Scientist: How does this 82-residue minibinder sit on its target, the bacterial UPF0102 protein GH141_04730?

Target: MNRKSLGRRGEEIAQRFLKKQGYRILARNFHTRWGELDIVAQDGAEVVFVEVKTRTSSDFVRPEEAVNFKKQDHLRKAAEIWLAKNYSLEPPPCRFDVVAVIIKKDNEPEIEHLRDAFQ

Starting design: PPSHEERVIATFLAYMYRLGGRGVRPASSILRRVQSRLPEVKNARELRELLRELAAQEEDEEIREAIEDGIDFVDEVLRLNQ

This is the structural model for those sequences.
Amino acid sequence: MNRKSLGRRGEEIAQRFLKKQGYRILARNFHTRWGELDIVAQDGAEVVFVEVKTRTSSDFVRPEEAVNFKKQDHLRKAAEIWLAKNYSLEPPPCRFDVVAVIIKKDNEPEIEHLRDAFQ
Amino acid sequence: PPSHEERVIATFLAYMYRLGGRGVRPASSILRRVQSRLPEVKNARELRELLRELAAQEEDEEIREAIEDGIDFVDEVLRLNQ
Repeated sequence: MNRKSLGRRGEEIAQRFLKKQGYRILARNFHTRWGELDIVAQDGAEVVFVEVKTRTSSDFVRPEEAVNFKKQDHLRKAAEIWLAKNYSLEPPPCRFDVVAVIIKKDNEPEIEHLRDAFQ
Repeated sequence: PPSHEERVIATFLAYMYRLGGRGVRPASSILRRVQSRLPEVKNARELRELLRELAAQEEDEEIREAIEDGIDFVDEVLRLNQ
């Protein structure tokens, strides 16, 4: 499975997981000049910007797979733009989550959901 | 009702405010300097010109680069909200 199809598969899995947890999906793959918001979801009163990290069980995951500061800054900019397009006066509270998806050849994928991963 | 241009200004201010709350050092300085001049700023063009003026006067490279990044943010908001 190539990197692009792996990423799309992981995002599909993450979306289904979030729906099962009671989230409502508001947007997918919202693009800006700094990058893309993978999933925008609603968890009650909060808007949640979800970064999806996908790997296979045979992948080597580099320690720097945490969302680095520059990526965090880009995601904050993208989030503010999305909020401005979707709310006029008082945007709802928001947070940034990470969903890690491990795709397994012969088993169900493993999912780790890191709530409020950065601010 | 707030115009499109007023939303762009508000979005920029909210972004700077959130960055300052997260400890991004230049953001608080930028926010304060823009807020002191808000009566002069009525649209996104004037916001950009103010930011360019502030960048030209700024001797601290880190702060100057942050102001220039703020200009790019305003431009992207305008592009996506057209």

Colleague: Mainly through its first and fourth helices. From the first, T11, Y15 and R18 lie along the target helix bearing K77, E80 and A84. From the fourth, F73, E76 and L80 meet the target's I81 and its stretch from T32 to W34. All structures and binding effects here come from computation, not measurement.

Scientist: The first round is L54→V + L80→E. L54 has no lasting target contact, while L80 rests on target T32 and I81, its backbone hydrogen-bonding to K85. Positive, negative or null for affinity?

Colleague: Negative, the prediction says. The variant finds no reliable placement. A charge against I81 is plausibly costly, though V54 could also disturb the fold.

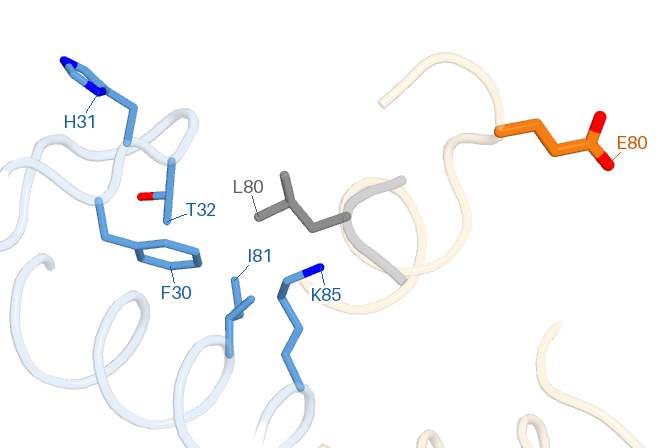
L80→E laid onto the earlier pose near target T32, I81 and K85, with the old side chain gray, the new orange and target residues blue. The close-ups each come from a single predicted structure, whose polar contacts are dashed; the text counts only contacts that most of the models share.

Scientist: Is S3→T + L80→I + N81→L an upgrade? S3 makes no steady contact, L80 lies on target T32 and I81, and N81 grazes target A84 and K85.

Colleague: Yes, a large predicted upgrade, and it becomes the incumbent, our running best. I80 adds target F30 to its partners, L81 settles against target A84 and K85, and T3 stays clear. Better nonpolar coverage probably helps, but the swaps share the credit.

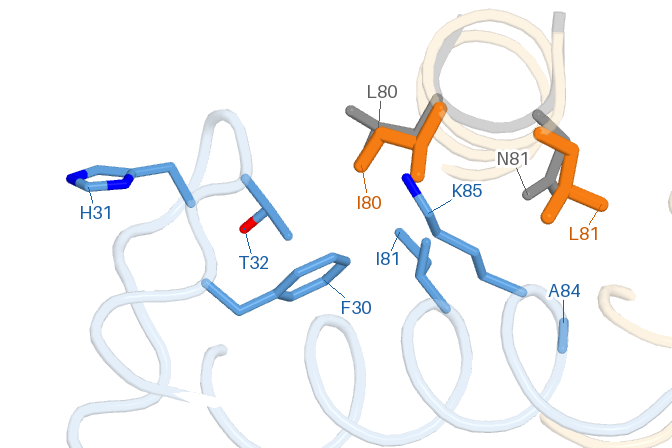
L80→I and N81→L beside target F30, T32, I81, A84 and K85.

Scientist: R22 leans on the target's similarly charged R76 and hydrogen-bonds to its Q119 backbone; R79 skims target H31 and T32. How does R22→W + R79→Y bind compared with the incumbent?

Colleague: More weakly, as modelled. W22 covers target R76, F96 and Q119 without the hydrogen bond, and Y79 loses touch. Those losses may outweigh relief from charge repulsion.

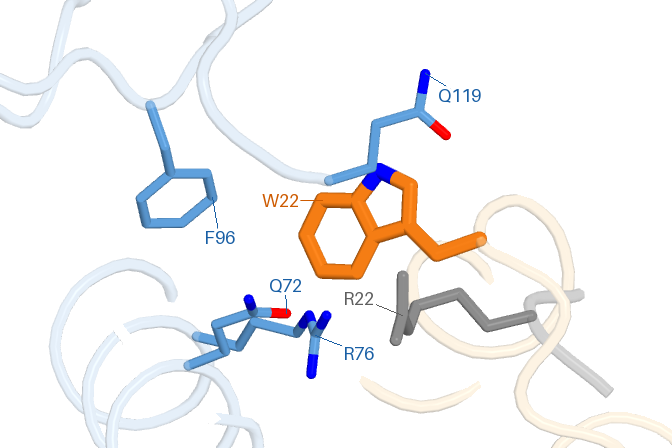
R22→W near target R76, F96 and Q119.

Scientist: Would Y15→A + R22→Q + D72→N improve our hit? Y15 lies across target K77 and E80, R22 meets target R76 and Q119, and D72 forms a salt bridge with target R33.

Colleague: No, a large predicted setback. A15 reaches only target E80, N72 touches target R33 without the charge pairing, and Q22 sits against target R76 and Q119. Losing both a ring and a salt bridge could explain it.

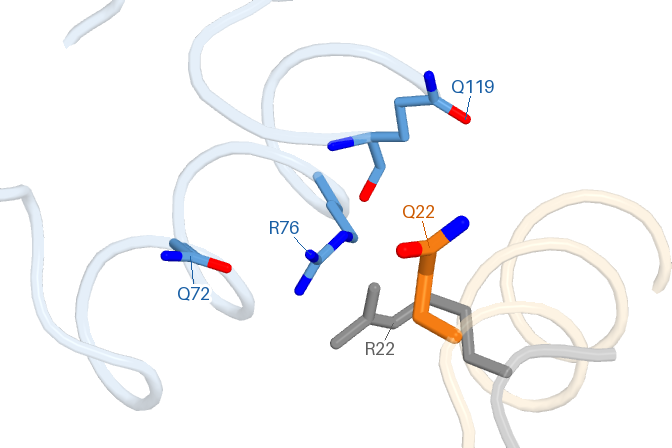
R22→Q near target R76 and Q119.

Scientist: F73 nestles among target W34, K77, E80 and I81. Is binding preserved, improved or reduced by F73→K?

Colleague: Sharply reduced in the prediction, with no dependable docking. Lysine likely suits this largely greasy hollow poorly, and brings positive charge near target K77.

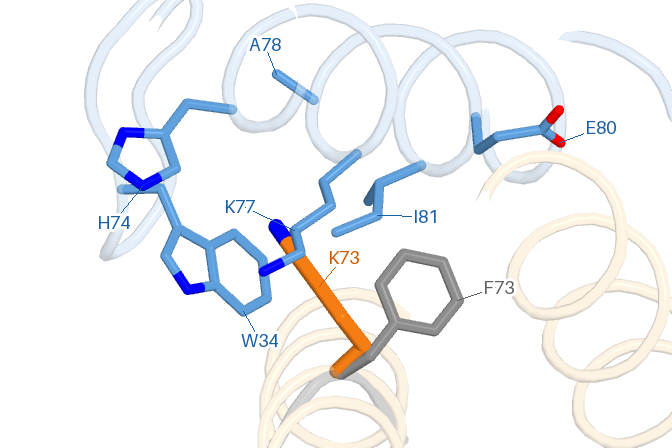
F73→K laid onto the earlier pose among target W34, K77, E80 and I81.

Scientist: P2, in the opening loop, brushes target S88. Does P2→R leave binding better or worse?

Colleague: Neither; predicted binding is about equal, so proline stays. Arginine also just brushes target S88, suggesting this edge contributes little.

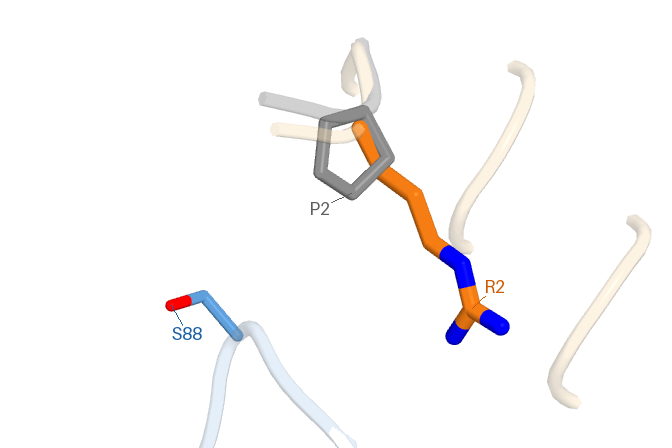
P2→R beside target S88.

Scientist: H4, in the first helix, has no stable target contact. How would you rate H4→L for affinity?

Colleague: Positive, by the prediction, and it is the new incumbent. L4 makes no steady contact either, so contacts don't explain the gain. Leucine may favor the helix.

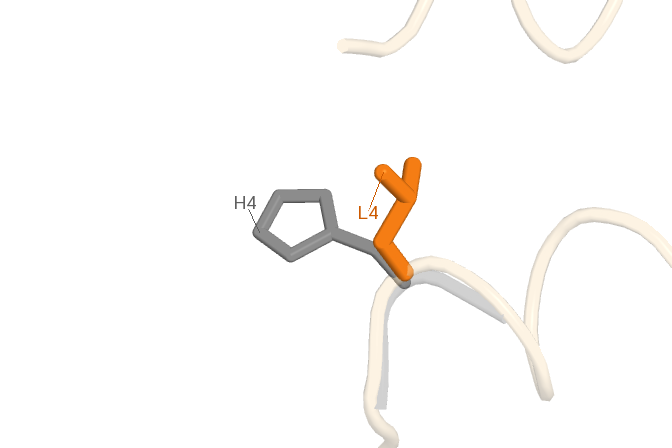
H4→L, with no target residue close enough to draw.

Scientist: Is Y15→G + R18→Y + L81→W an upgrade? Y15 covers target K77 and E80, R18 pairs with that glutamate, and L81 lies against target A84 and K85.

Colleague: No, a predicted downgrade, and the binder shifts. Y18 meets target R76 in place of the salt bridge, while G15 and W81 merely skim target D73 and A84, respectively. New contacts from L4 apparently cannot compensate.

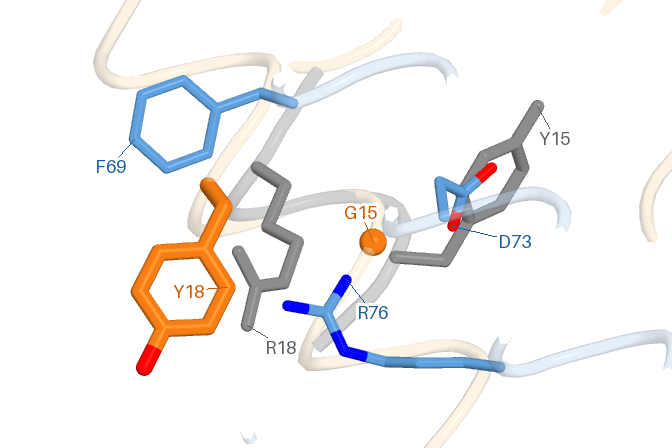
R18→Y and Y15→G near target F69, D73 and R76, with the old binder laid onto the new pose.

Scientist: R7 hydrogen-bonds to the backbone of target A84. E76 does so with target R33, and also presses on R33, W34 and I81. How does R7→E + E76→D compare?

Colleague: It is expected to bind far more weakly, with no trustworthy pose. Reversing one charge and shortening the other side chain may undo anchors on both helices.

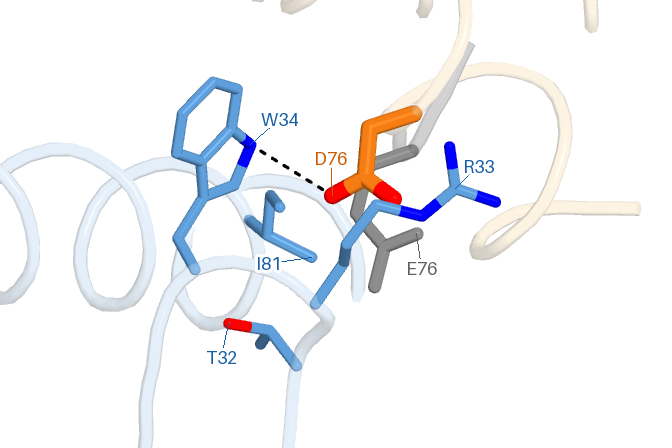
E76→D near target T32, R33, W34 and I81.

Scientist: Would R18→Q + D72→S + F73→L be an improvement? R18 pairs with target E80, D72 touches target R33, and F73 fills the hollow by target W34.

Colleague: No, a major setback in the model. Q18 loses the salt bridge, S72 hardly reaches the target, and L73 keeps target W34 and I81 but loses K77 and E80. The shorter side chains probably loosen the fit together.

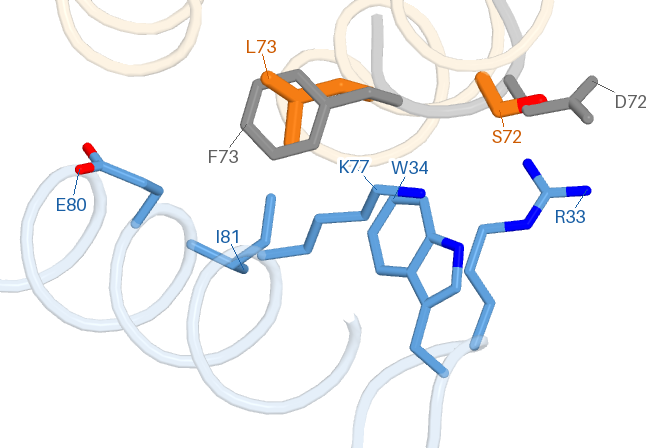
F73→L and D72→S near target R33, W34, K77, E80 and I81.

Scientist: What about E76→D alone, at the contact with target R33, W34 and I81? Preserved, improved or reduced?

Colleague: Greatly reduced, as computed. D76 still touches target R33 and I81, but loses W34 and the backbone hydrogen bond. The charge is unchanged, so glutamate's extra carbon seems to matter.

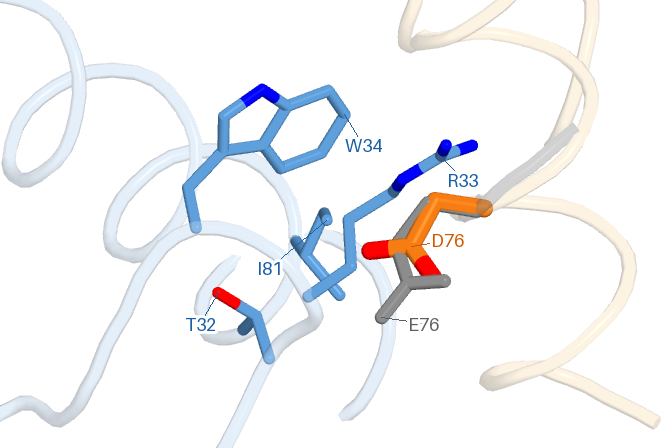
E76→D beside target R33, W34 and I81.

Scientist: Better or worse with P2→F + R22→N + E76→Y? P2 grazes target L89, R22 adjoins target R76, and E76 bonds to target R33's backbone.

Colleague: Worse, we would expect. F2 skims target S88, and N22 hydrogen-bonds to target Q119's backbone. Y76 spreads over target T32, R33, W34 and I81 without glutamate's hydrogen bond or charge, which broader contact may not replace.

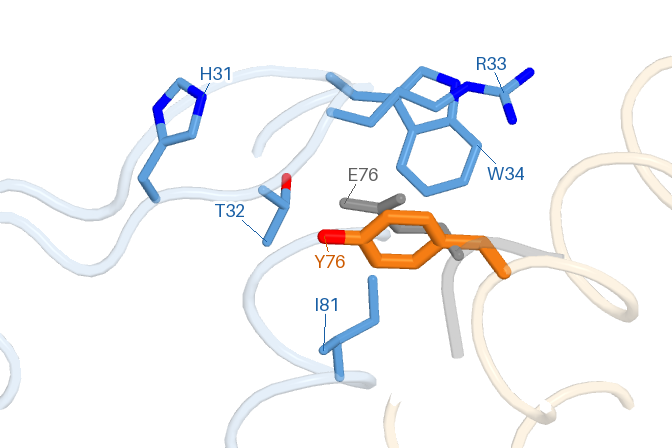
E76→Y near target T32, R33, W34 and I81.

Scientist: Rate R18→K + E76→D. The old residues hold target E80 and R33, respectively.

Colleague: Strongly negative, in the prediction. Yet K18 keeps the salt bridge, and D76 here keeps the hydrogen bond and glutamate's neighbors. Contacts don't explain this, though the result matches aspartate's showing alone.

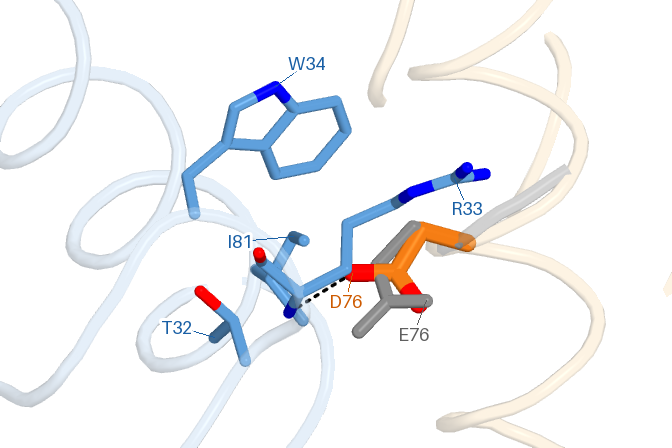
E76→D alongside target T32, R33, W34 and I81.

Scientist: Is R18→K + R22→Y + F73→W an upgrade? R18 pairs with target E80, R22 meets target R76, and F73 sits between target W34 and I81.

Colleague: No, a steep predicted downgrade. K18 and W73 retain the old partners, and Y22 touches target R76 and Q119. No contact loss accounts for it; tryptophan may crowd the hollow, but that isn't isolated.

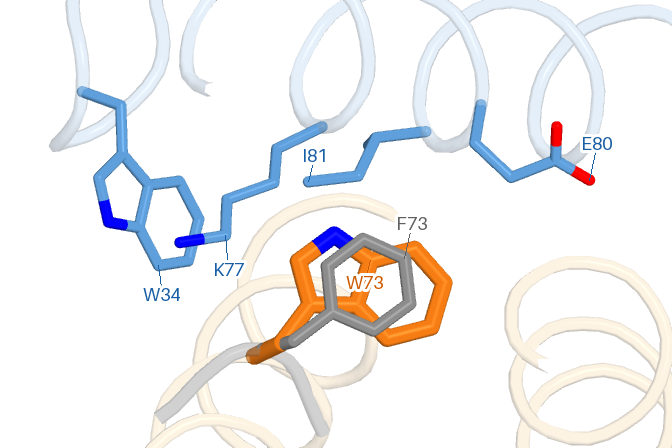
F73→W among target W34, K77, E80 and I81.

Scientist: A14 lightly touches target E80, and Y15 spans target K77 and E80. How does A14→V + Y15→F bind?

Colleague: Much as the incumbent does, by the model, so neither swap is kept. V14 remains marginal, while F15 keeps tyrosine's partners and adds target R76. The ring probably matters more than the hydroxyl.

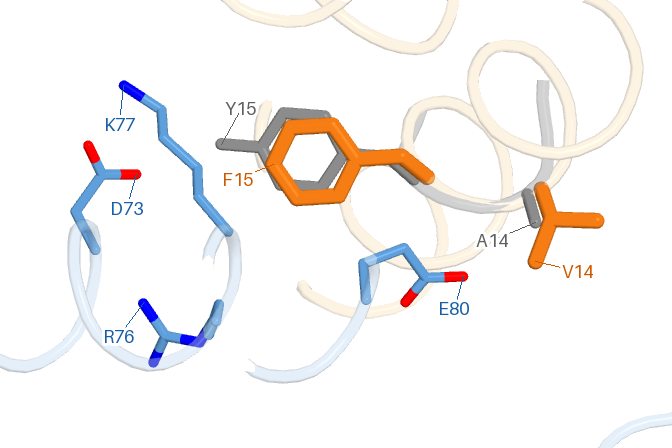
Y15→F and A14→V near target D73, R76, K77 and E80.

Scientist: Would R22→Y + E76→V + I80→Y improve on the incumbent? R22 neighbors target R76, E76 bonds to target R33, and I80 rests on target F30, T32 and I81.

Colleague: No, a severe predicted setback. Y22 meets target R76 and Q119. Y80 gains hydrogen bonds with target H31 and K85 but leaves F30, and V76 gives up its hydrogen bond and target I81. Losing glutamate is again a likely contributor.

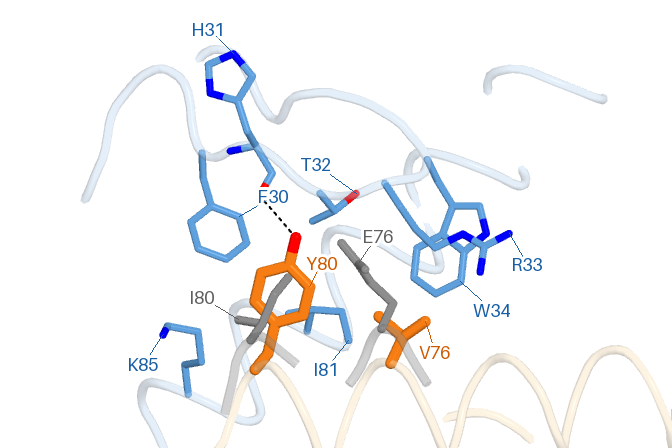
I80→Y and E76→V near target F30, H31, R33, W34, I81 and K85.

Scientist: R22 sits against the target's positive R76, and S28, in the second helix, has no steady contact. Is binding preserved, improved or reduced by R22→A + S28→A?

Colleague: Improved, as predicted, and both swaps are kept. A22 touches target Q119, Y15 and R18 now reach target R76, and A28 stays away. Removing repulsion may help, although larger neutral residues at 22 appeared only in losing combinations. Small size could matter, or A28 may steady its helix.

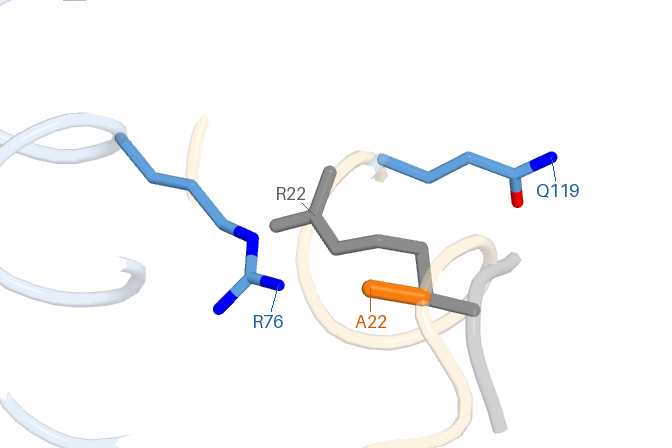
R22→A near target R76 and Q119.

Scientist: Which design comes out best overall?

Colleague: That one, carrying S3→T + H4→L + R22→A + S28→A + L80→I + N81→L. It is predicted to bind far better than the start, with a confidently modelled interface.

Final design: PPTLEERVIATFLAYMYRLGGAGVRPAASILRRVQSRLPEVKNARELRELLRELAAQEEDEEIREAIEDGIDFVDEVLRILQ

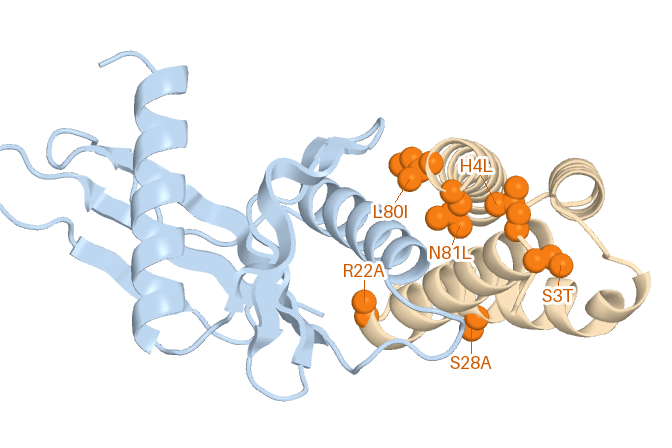
The final complex, with the target pale blue, the binder pale orange and side chains differing from the start as orange spheres.

Scientist: So what does this target want from a binder?

Colleague: The predictions favor phenylalanine at binder position 73, among target W34, K77 and I81, and glutamate at 76, reaching target R33's backbone. Lysine at the former and aspartate at the latter are the clearest things to avoid.

Evidence from combined swaps also favors isoleucine at 80 and leucine at 81, covering the target's F30, T32, I81 and A84. On the first helix, it supports an aromatic ring at 15 over target K77, arginine at 18 paired with target E80, and, tentatively, arginine at 7 by target A84. Position 22 fares best as alanine, and leucine at 4 helps without steady contact. Be wary of a charge at 80, of stripping the ring from 15, and of adding bulk around the interface, which never brought a predicted gain with tryptophan or tyrosine.